The target is bacterial small ribosomal subunit protein uS10.

Target sequence: MSPKKDVEKNKIRLKIKSYDHRLIDTSTKQIIDTAQRNGAEVVGPIPLPTEIRRYTVNRSTFVHKDSRDQFEMRVHKRLVEILNPDQKIVESLSNLNLPSGVEVEIKLI

Starting nanobody, numbered sequentially along the chain: QVQLVESGGGLVQAGGSLRLSCAASGSTSNIVIRGWYRQAPGKQRELVAAIDTDGITIYGDFVKGRFTISRGNAKNTVYLQMNSLSVEDTAVYYCAALVRISPNQFALYWGQGTQVTVSS

Modelled complex:
């Protein structure tokens, strides 16, 4: 018997982002359900720290007094890992119909 | 928007080697994962190997170290080096690309396939 070195499990890592916490929870559930329906083992969802983006907009013309237009946008983030993906998992990910306002990043691990 | 063209298939004796190539054209900067699948007659299509934009790879269980996926220097071509081939590796091999269409949508593109036949 020829033992191979300890091989880490193949994983697909998905980072899901949205400004809308309801959309991210629904979309994350849809991703997990799809992976599990296709027989994959899933780790997560792991909530990642919420990113706060603050914007100051200075228009040079005709601004209101004290109108340094400042606003915050909150980016909610979730991490999902799919373990030992098979041939059906990648196809199912391409068929996901996620709502606009959700961003997904896919990497192999 | 992405076109994939496989080459390098053919007839080879058991124990032999082949190298498959997959050239991509079109909007290739949006490809997030490239891969190879295979389908033997009467069987389901199965993953052979995949590689992401960072060069991380995964392989189907049946590969058992015999195959290696890699990218060319220009990154528009991926290769599948297949060594120690057996009759059970006989199949049509398909190149695939998972492409980001929008922040929330992906599309999976396939090549036309290239036949690999391993004879005893």
């Amino acid at each position: 018997m020829s033992p191979k070195k300890d091989v880490e499990k193949n994983k697909i890592r998905l980072k899901i982002k949205s400004y809308d916490h309801r959309l991210i929870d629904t979309s994350t559930k849809q991703i997990i359900d799809t992976a599990q329906r296709n027989g994959a083992e899933v780790v997560g969802p792991i909530p990642l720290p919420t990113e706060i983006r603050r914007y100051t907009v200075n228009r040079s013309t005709f601004v209101h007094k004290d109108s340094r237009d400042q606003f915050e946008m909150r980016v909610h983030k979730r991490l999902v890992e799919i373990l030992n993906p098979d041939q059906k998992i990648v196809e199912s990910l391409s068929n996901l119909n996620l709502p606009s306002g959700v961003e997904v990043e896919i990497k192999l691990i | 928007q992405v076109q994939l063209v496989e080459s390098g298939g053919g007839l080879v004796q058991a124990g032999g080697s082949l190298r498959l190539s997959c050239a991509a054209s079109g909007s290739t900067s949006n490809i997030v994962i490239r891969g190879w699948y295979r389908q033997a007659p009467g069987k389901q299509r199965e993953l052979v190997a995949a590689i992401d934009t960072d060069g991380i790879t995964i392989y189907g269980d049946f590969v058992k170290g015999r195959f290696t996926i890699s990218r060319g220097n220009a990154k528009n071509t991926v290769y599948l080096q297949m060594n120690s081939l057996s009759v059970e590796d006989t199949a049509v091999y398909y190149c695939a690309a998972l492409v980001r269409i929008s922040p929330n949508q992906f599309a999976l593109y396939w090549g036309q396939g290239t036949q690999v036949t391993v004879s005893s």

All structures and binding effects here are computed rather than measured, so they may be mistaken.

## Variant 1: positions 50 and 52

The binder takes two CDR2 mutations, alanine 50 to leucine and aspartate 52 to lysine. Ala50 only grazes target Leu108, while Asp52 rests against that leucine and hydrogen-bonds to its backbone.

According to the prediction, this variant binds far worse than the parent sequence, which stays as it is. No reliable bound structure emerges. Lysine cannot accept a hydrogen bond as aspartate does, and leucine may crowd the site, but the two effects cannot be separated here.

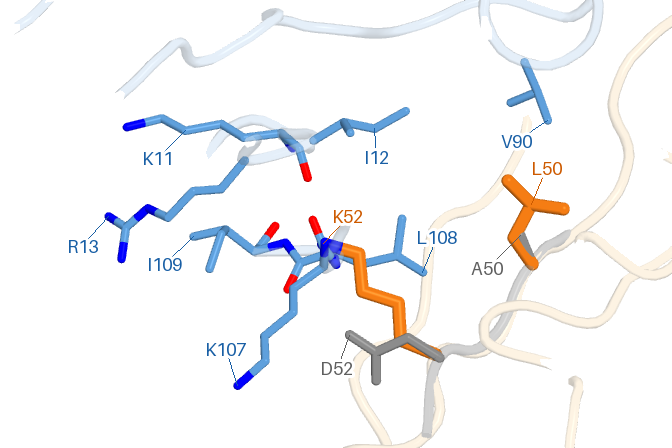
Aspartate 52 to lysine and alanine 50 to leucine, overlaid on the parent's pose, with old side chains gray, new ones orange, and target residues including Lys107, Leu108 and Ile109 blue. In every panel, a dashed line is a polar contact in that particular model; a bond that most other predictions lack is treated as absent in the text.

## Variant 2: positions 56 and 108

Next come isoleucine 56 to serine in CDR2 and leucine 108 to serine in CDR3. Ile56 lies against target Leu108 and Ile109, and the binder's own Leu108 against target Glu91.

The double mutation boosts predicted affinity, making this the parent sequence. Ser56 still touches target Leu108, Ser108 hydrogen-bonds to target Ser94, and binder Tyr37 picks up target Val90. Either the new bond or a smaller residue beside the target's C-terminus could be responsible.

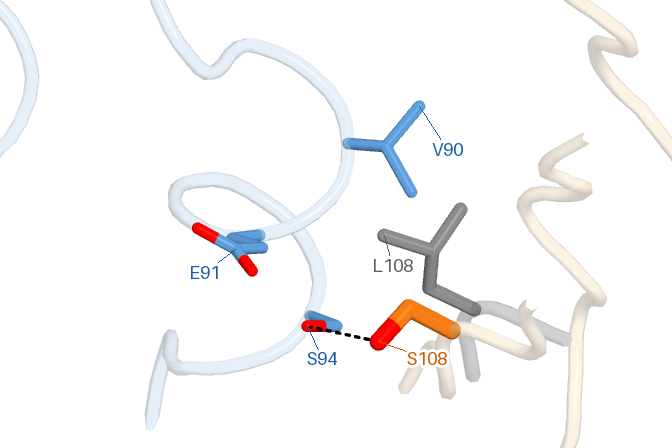
Leucine 108 to serine, with target Val90, Glu91 and Ser94.

## Variant 3: positions 105 and 108

This variant combines glutamine 105 to arginine with serine 108 to leucine. Gln105, in CDR3, has no lasting partner on the target, whereas Ser108 bonds to target Ser94.

The model suggests that the pair leaves affinity about where it was, so neither is kept. Arg105 skims target Leu96 and Asn97, and binder Leu108 covers target Val90 and Glu91. Binder Tyr37 and Leu98 both lose target Val90, so gains and losses may cancel.

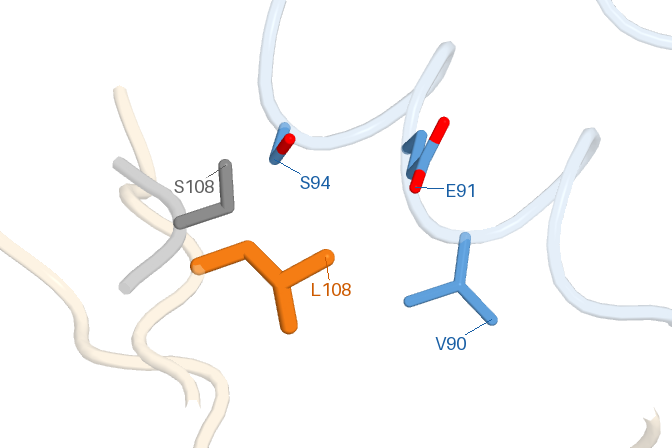
Serine 108 to leucine, with target Val90, Glu91 and Ser94.

## Variant 4: positions 98 and 104

CDR3 receives leucine 98 to threonine and asparagine 104 to leucine. Binder Leu98 sits on a target helix at Val90, Leu93 and Ser94. Asn104 hydrogen-bonds to the backbone of a target loop at Leu98 and Pro99.

When introduced into this binder, the mutations severely impair predicted binding and are dropped. The model cannot place the variant with confidence. Reduced hydrophobic contact, lost hydrogen bonds or both could be the cause.

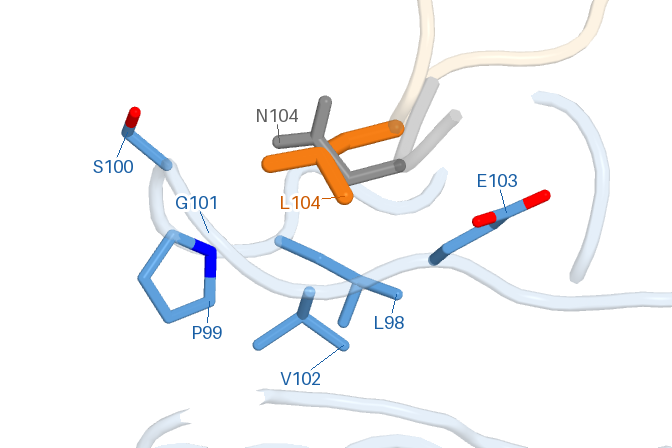
Asparagine 104 to leucine, with the target segment from Leu98 to Glu103.

## Variant 5: position 105

Glutamine 105 to arginine now appears alone, replacing a side chain with no consistent target contact.

Its predicted effect on binding: probably a wash, and the parent sequence stands. Arg105 only brushes target Asn97, presumably too lightly to matter. This also implies that serine and leucine at binder position 108 are roughly equivalent in this background.

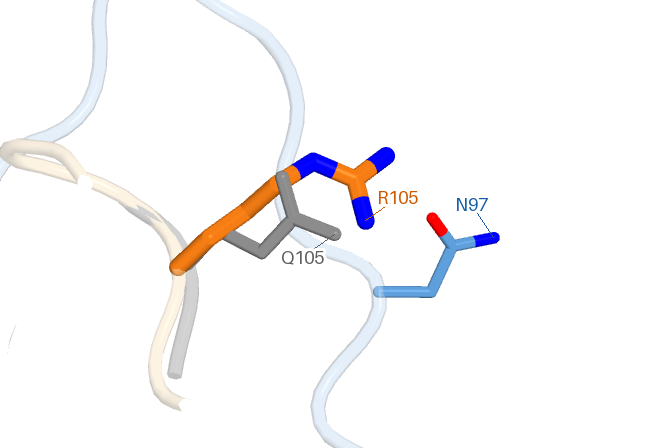
Glutamine 105 to arginine, with target Asn97.

## Variant 6: positions 56 and 108

The mutations are serine 56 to isoleucine and serine 108 to proline. Ser56 touches target Leu108, and Ser108 hydrogen-bonds to target Ser94.

The prediction has this variant binding worse than the parent sequence, so it is set aside. Ile56 reaches target Ile109 again, and binder Thr53 bonds to target Lys107. Pro108 meets target Ser94 without a hydrogen bond, and binder Leu98 loses that serine. Proline may constrain CDR3 awkwardly, though Ile56 could equally carry the cost.

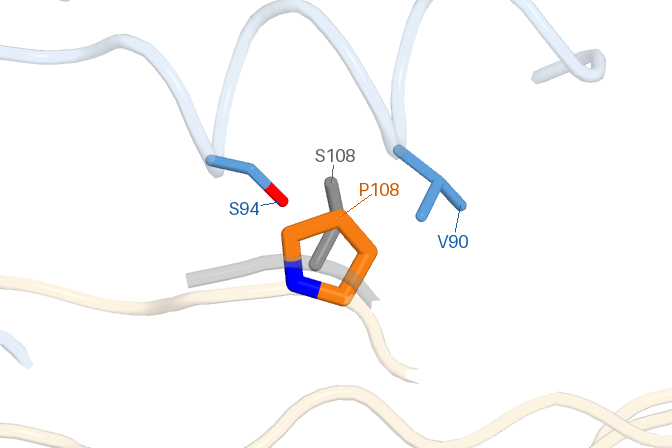
Serine 108 to proline, with target Val90 and Ser94.

## Variant 7: positions 33 and 52

Isoleucine 33 to methionine, in CDR1, accompanies aspartate 52 to phenylalanine. Both original residues contact target Leu108, with Asp52 also bonding to its backbone.

The mutations badly compromise computed affinity and are discarded. There is no trustworthy complex to inspect. Phenylalanine is bulky and cannot replace the aspartate's hydrogen bond, which is a plausible cause, but methionine may contribute.

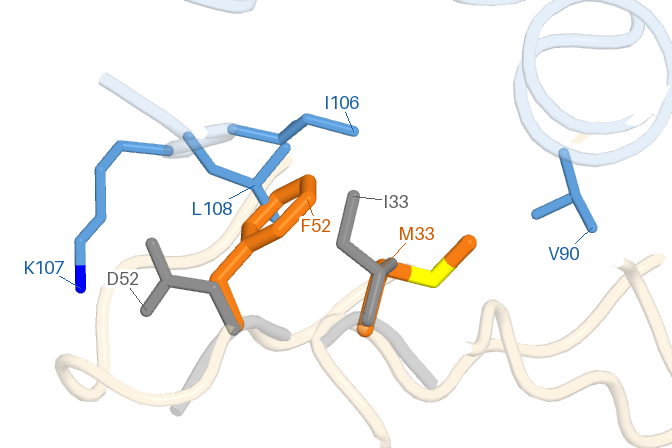
Aspartate 52 to phenylalanine and isoleucine 33 to methionine, overlaid on the parent's pose, with target Val90, Ile106, Lys107 and Leu108.

## Variant 8: position 107

Alanine 107 to glycine removes a methyl group from a CDR3 residue that hardly reaches target Ser94.

The model suggests that affinity stays about the same, and alanine is retained. Gly107 makes the same glancing contact, so the methyl probably contributes little.

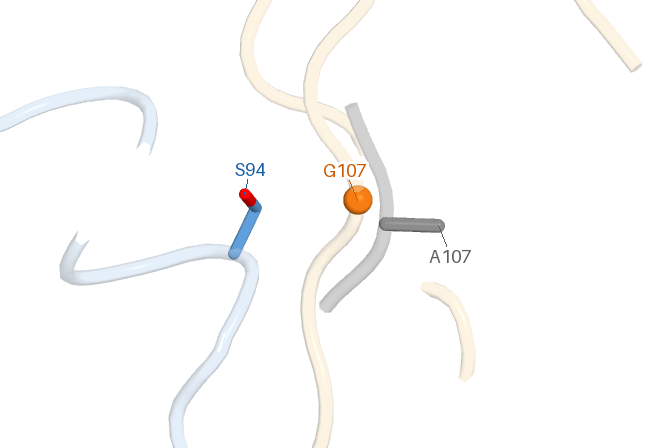
Alanine 107 to glycine, with target Ser94.

## Variant 9: position 58

Isoleucine 58 to tyrosine changes a CDR2 residue lying against target Asn10 and Leu108.

In this binder, the mutation impairs modelled binding and is not kept. Tyr58 holds both contacts and adds target Pro85. Binder Tyr37 gains hydrogen bonds to the backbone of target Ile89 and Val90, while binder Trp110 loses target Glu91. The contacts do not readily explain the decline, although the larger ring may shift how the nanobody sits.

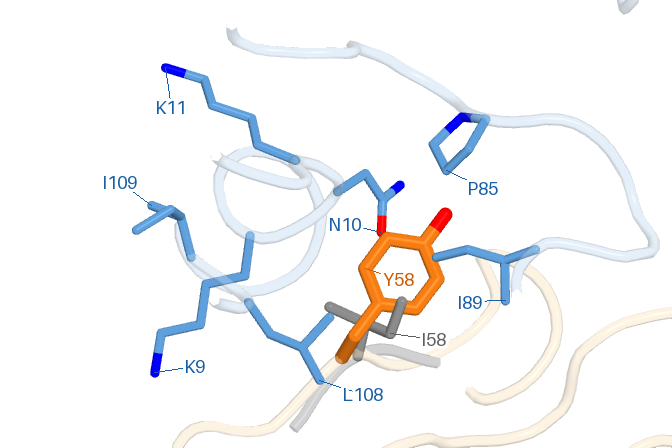
Isoleucine 58 to tyrosine, with target residues including Asn10, Pro85 and Leu108.

## Variant 10: positions 33 and 106

Here isoleucine 33 to glutamate joins phenylalanine 106 to isoleucine. Ile33 touches target Leu108, and Phe106 in CDR3 lies over Val104 and Ile106 of the same target strand.

The predicted effect on binding: probable severe impairment, so the parent sequence is unchanged. No convincing docked arrangement is found. Glutamate brings a charge to a hydrophobic surface and isoleucine offers less reach than the ring, and either might be costly.

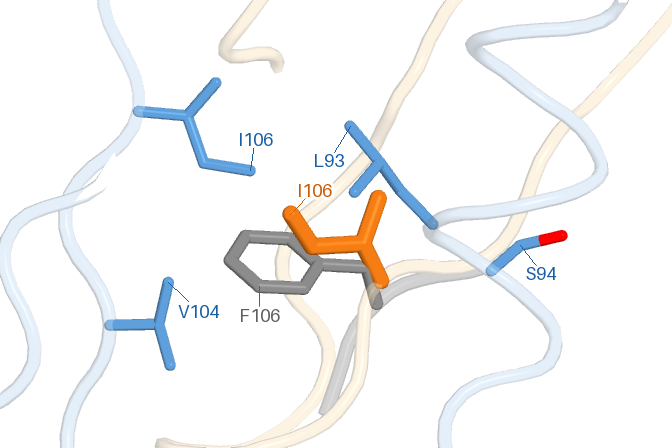
Phenylalanine 106 to isoleucine, overlaid on the parent's pose, with target Leu93, Ser94, Val104 and Ile106.

## Variant 11: position 52

Aspartate 52 to leucine, on its own, replaces the residue bonded to the backbone of target Leu108 with a nonpolar one of similar size.

According to the prediction, the variant binds far worse than the parent sequence, and Asp52 stays. Its placement on the target is uncertain. Replacing the aspartate is evidently enough to cause a large loss, and the missing backbone hydrogen bond would also fit the lysine and phenylalanine results.

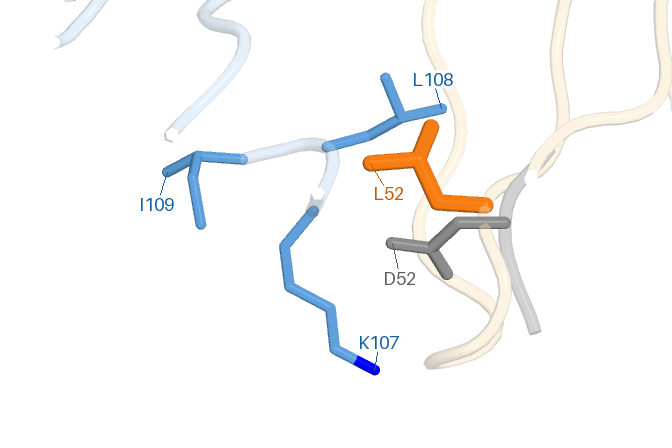
Aspartate 52 to leucine, overlaid on the parent's pose, with target Lys107, Leu108 and Ile109.

## Variant 12: positions 33 and 105

Isoleucine 33 to phenylalanine is paired with glutamine 105 to arginine. Ile33 contacts only target Leu108, and Gln105 has no stable partner.

The mutations boost predicted affinity, and both enter the parent sequence. Phe33 spans target Val90, Ile106 and Leu108. Binder Val32 gains target Ile106, while binder Leu98 gives up target Val90. Arg105 makes no lasting contact and is neutral alone in variant 5, so the gain probably comes from the ring bridging hydrophobic residues on the helix and strand.

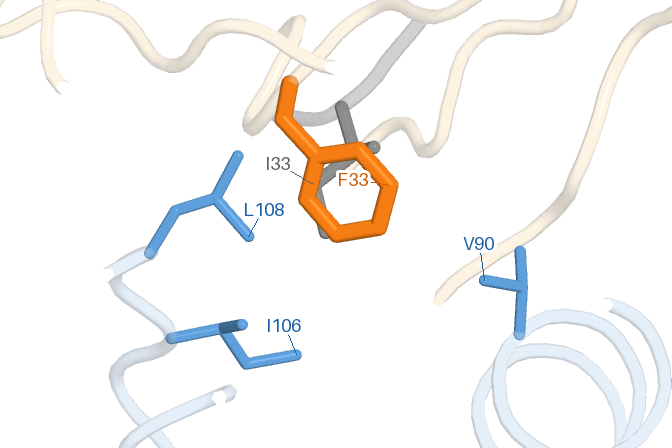
Isoleucine 33 to phenylalanine, with target Val90, Ile106 and Leu108.

## Variant 13: position 58

Isoleucine 58 to asparagine puts a polar side chain where the isoleucine meets target Asn10 and Leu108.

The model leaves affinity roughly where it was, and Ile58 remains. Asn58 keeps target Asn10 and exchanges the leucine contact for a hydrogen bond to the backbone of target Lys11, apparently an even trade.

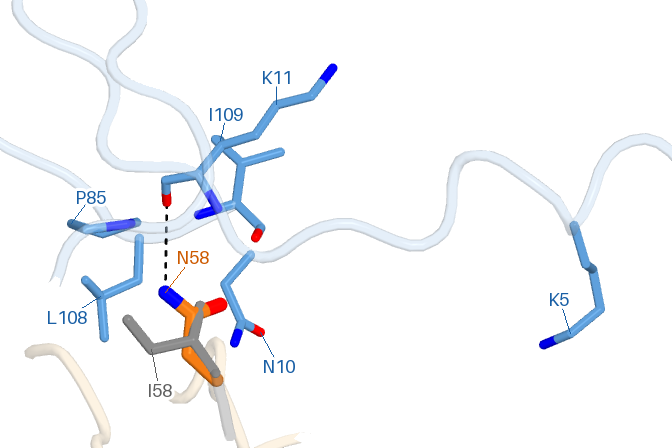
Isoleucine 58 to asparagine, with target residues including Asn10, Lys11 and Leu108.

## Variant 14: position 108

Serine 108 to leucine is now made with Phe33 present. In this parent sequence, Ser108 hydrogen-bonds to target Glu91.

Introduced here, the mutation improves predicted binding and is carried forward. Binder Leu108 lies across target Val90 and Glu91, and binder Leu98 gains target Leu93. The same leucine brings no gain in variant 3, which differs only in having Ile33. Phe33 may therefore seat the binder so that nonpolar contact with the helix pays off.

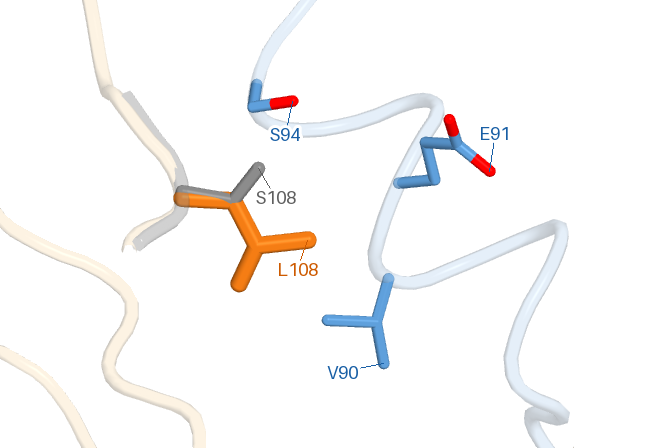
Serine 108 to leucine, beside target Val90, Glu91 and Ser94.

## Variant 15: positions 58 and 106

The mutations are isoleucine 58 to threonine and phenylalanine 106 to glutamine. Ile58 touches target Asn10 and Leu108, and Phe106 covers target Val104 and Ile106.

Their computed effect on binding: probably a major impairment, and neither is kept. The model settles on no dependable binding mode. Since position 58 tolerates asparagine, losing the ring is the likelier cause, though Phe106 is never mutated alone.

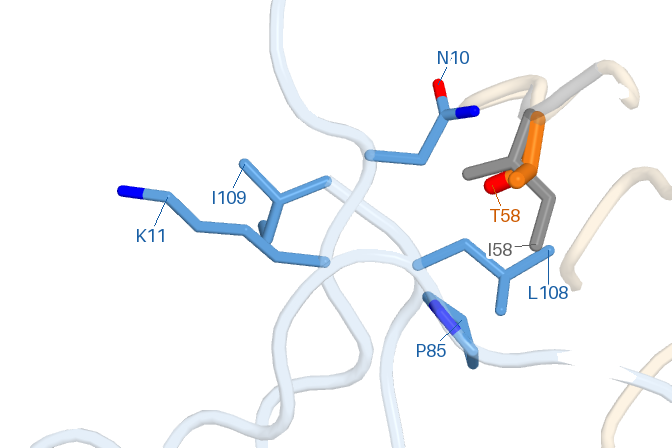
Isoleucine 58 to threonine, overlaid on the parent's pose, with target residues including Asn10 and Leu108.

## Variant 16: positions 33 and 56

Phenylalanine 33 to isoleucine and serine 56 to isoleucine restore two starting residues. Phe33 contacts target Val90, Ile106 and Leu108, while Ser56 now only grazes that leucine.

This variant is predicted to bind far worse than the parent sequence and is dropped. Ile33 reaches only target Leu108, binder Val32 loses target Ile106, and binder Leu98 loses target Leu93. Ile56 adds target Ile109 and binder Thr53 bonds to target Lys107, but these seemingly cannot offset the thinner hydrophobic core.

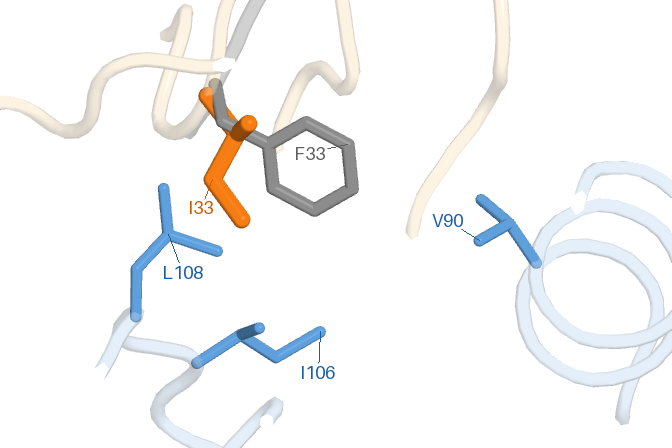
Phenylalanine 33 to isoleucine, with target Val90, Ile106 and Leu108.

## Variant 17: position 33

Phenylalanine 33 to arginine swaps the ring on target Val90, Ile106 and Leu108 for a long, positively charged side chain.

The mutation sharply compromises expected affinity, so Phe33 stays. No bound structure is reliable enough to interpret. Burying a charge in this greasy patch is probably expensive, consistent with the glutamate in variant 10.

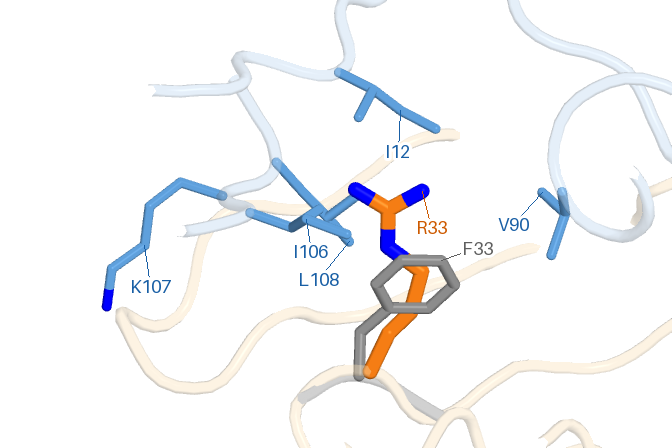
Phenylalanine 33 to arginine, overlaid on the parent's pose, with target residues including Val90, Ile106 and Leu108.

## Variant 18: positions 56 and 105

Serine 56 to isoleucine comes with arginine 105 to glutamine. Ser56 lightly touches target Leu108, and Arg105 has no regular target contact.

The model suggests that the pair leaves affinity lower than before, so the parent sequence holds. Ile56 presses against target Leu108 and Ile109, while Gln105 stays unengaged. Given the earlier neutral swap at 105, isoleucine is the likelier cause, although its added contacts do not explain why.

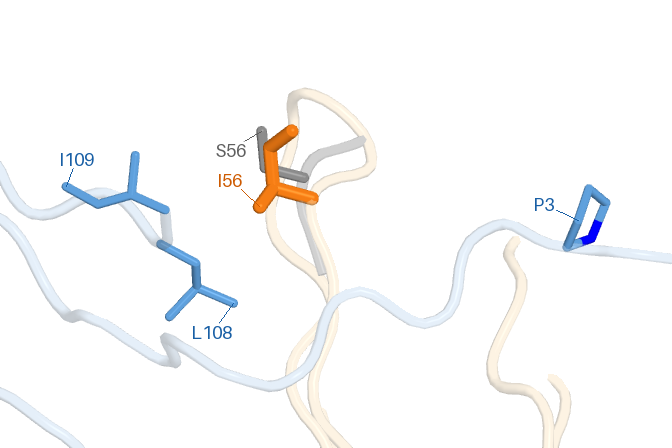
Serine 56 to isoleucine, with target Pro3, Leu108 and Ile109.

## Variant 19: position 104

Asparagine 104 to isoleucine replaces the amide that hydrogen-bonds to the backbone of target Leu98 and Pro99.

When introduced into this binder, it greatly impairs predicted binding and is not kept. Ile104 nestles against target Leu98, Pro99 and Val102, but its side chain cannot hydrogen-bond. The loop's backbone probably needs a polar partner, which also fits the leucine result in variant 4.

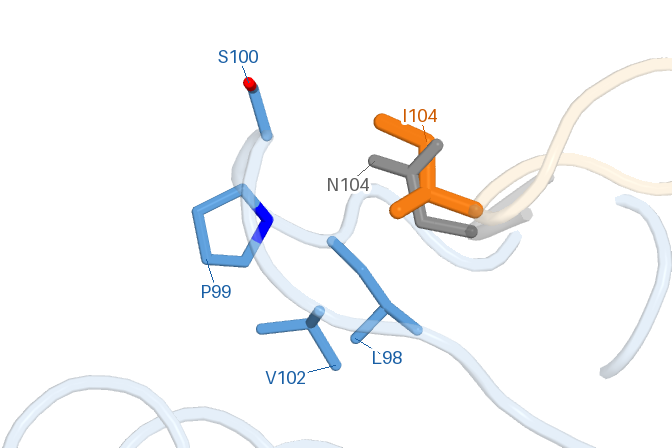
Asparagine 104 to isoleucine, with target Leu98, Pro99, Ser100 and Val102.

## The resulting design

The best design is variant 14: QVQLVESGGGLVQAGGSLRLSCAASGSTSNIVFRGWYRQAPGKQRELVAAIDTDGSTIYGDFVKGRFTISRGNAKNTVYLQMNSLSVEDTAVYYCAALVRISPNRFALYWGQGTQVTVSS

It is predicted to bind far better than the starting nanobody, with a confidently modelled interface. It carries isoleucine 33 to phenylalanine, isoleucine 56 to serine and glutamine 105 to arginine, with binder position 108 back at its original leucine.

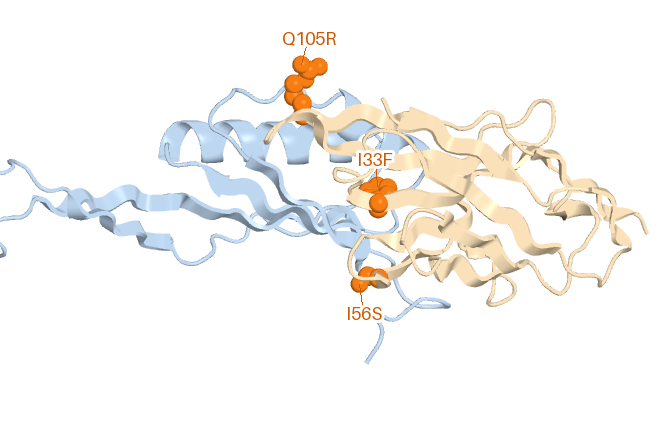
The whole final complex, with the target pale blue, the binder pale orange and side chains that differ from the start as orange spheres.

## What the predictions favor

The predictions favor hydrophobic cover for the target's helix and C-terminal strand. That means phenylalanine at binder position 33 against target Val90, Ile106 and Leu108, and probably also at 106 against target Val104 and Ile106. Once Phe33 is present, leucine beats serine at binder position 108.

Around that core, they favor polar side chains that bond to the target's backbone, namely the binder's Asp52 and Asn104. The final model also retains a salt bridge from binder Asp54 to target Lys107, and hydrogen bonds from binder Arg100 and Pro103 to the backbone of target Val104, though no variant tests these.

At the binder's edges, serine appears preferable to isoleucine at 56, position 58 accepts isoleucine or asparagine, and 105 and 107 tolerate the swaps tried. The changes to avoid are a charge at 33, a nonpolar residue at 52 or 104, tyrosine at 58 and, probably, removal of the ring at 106.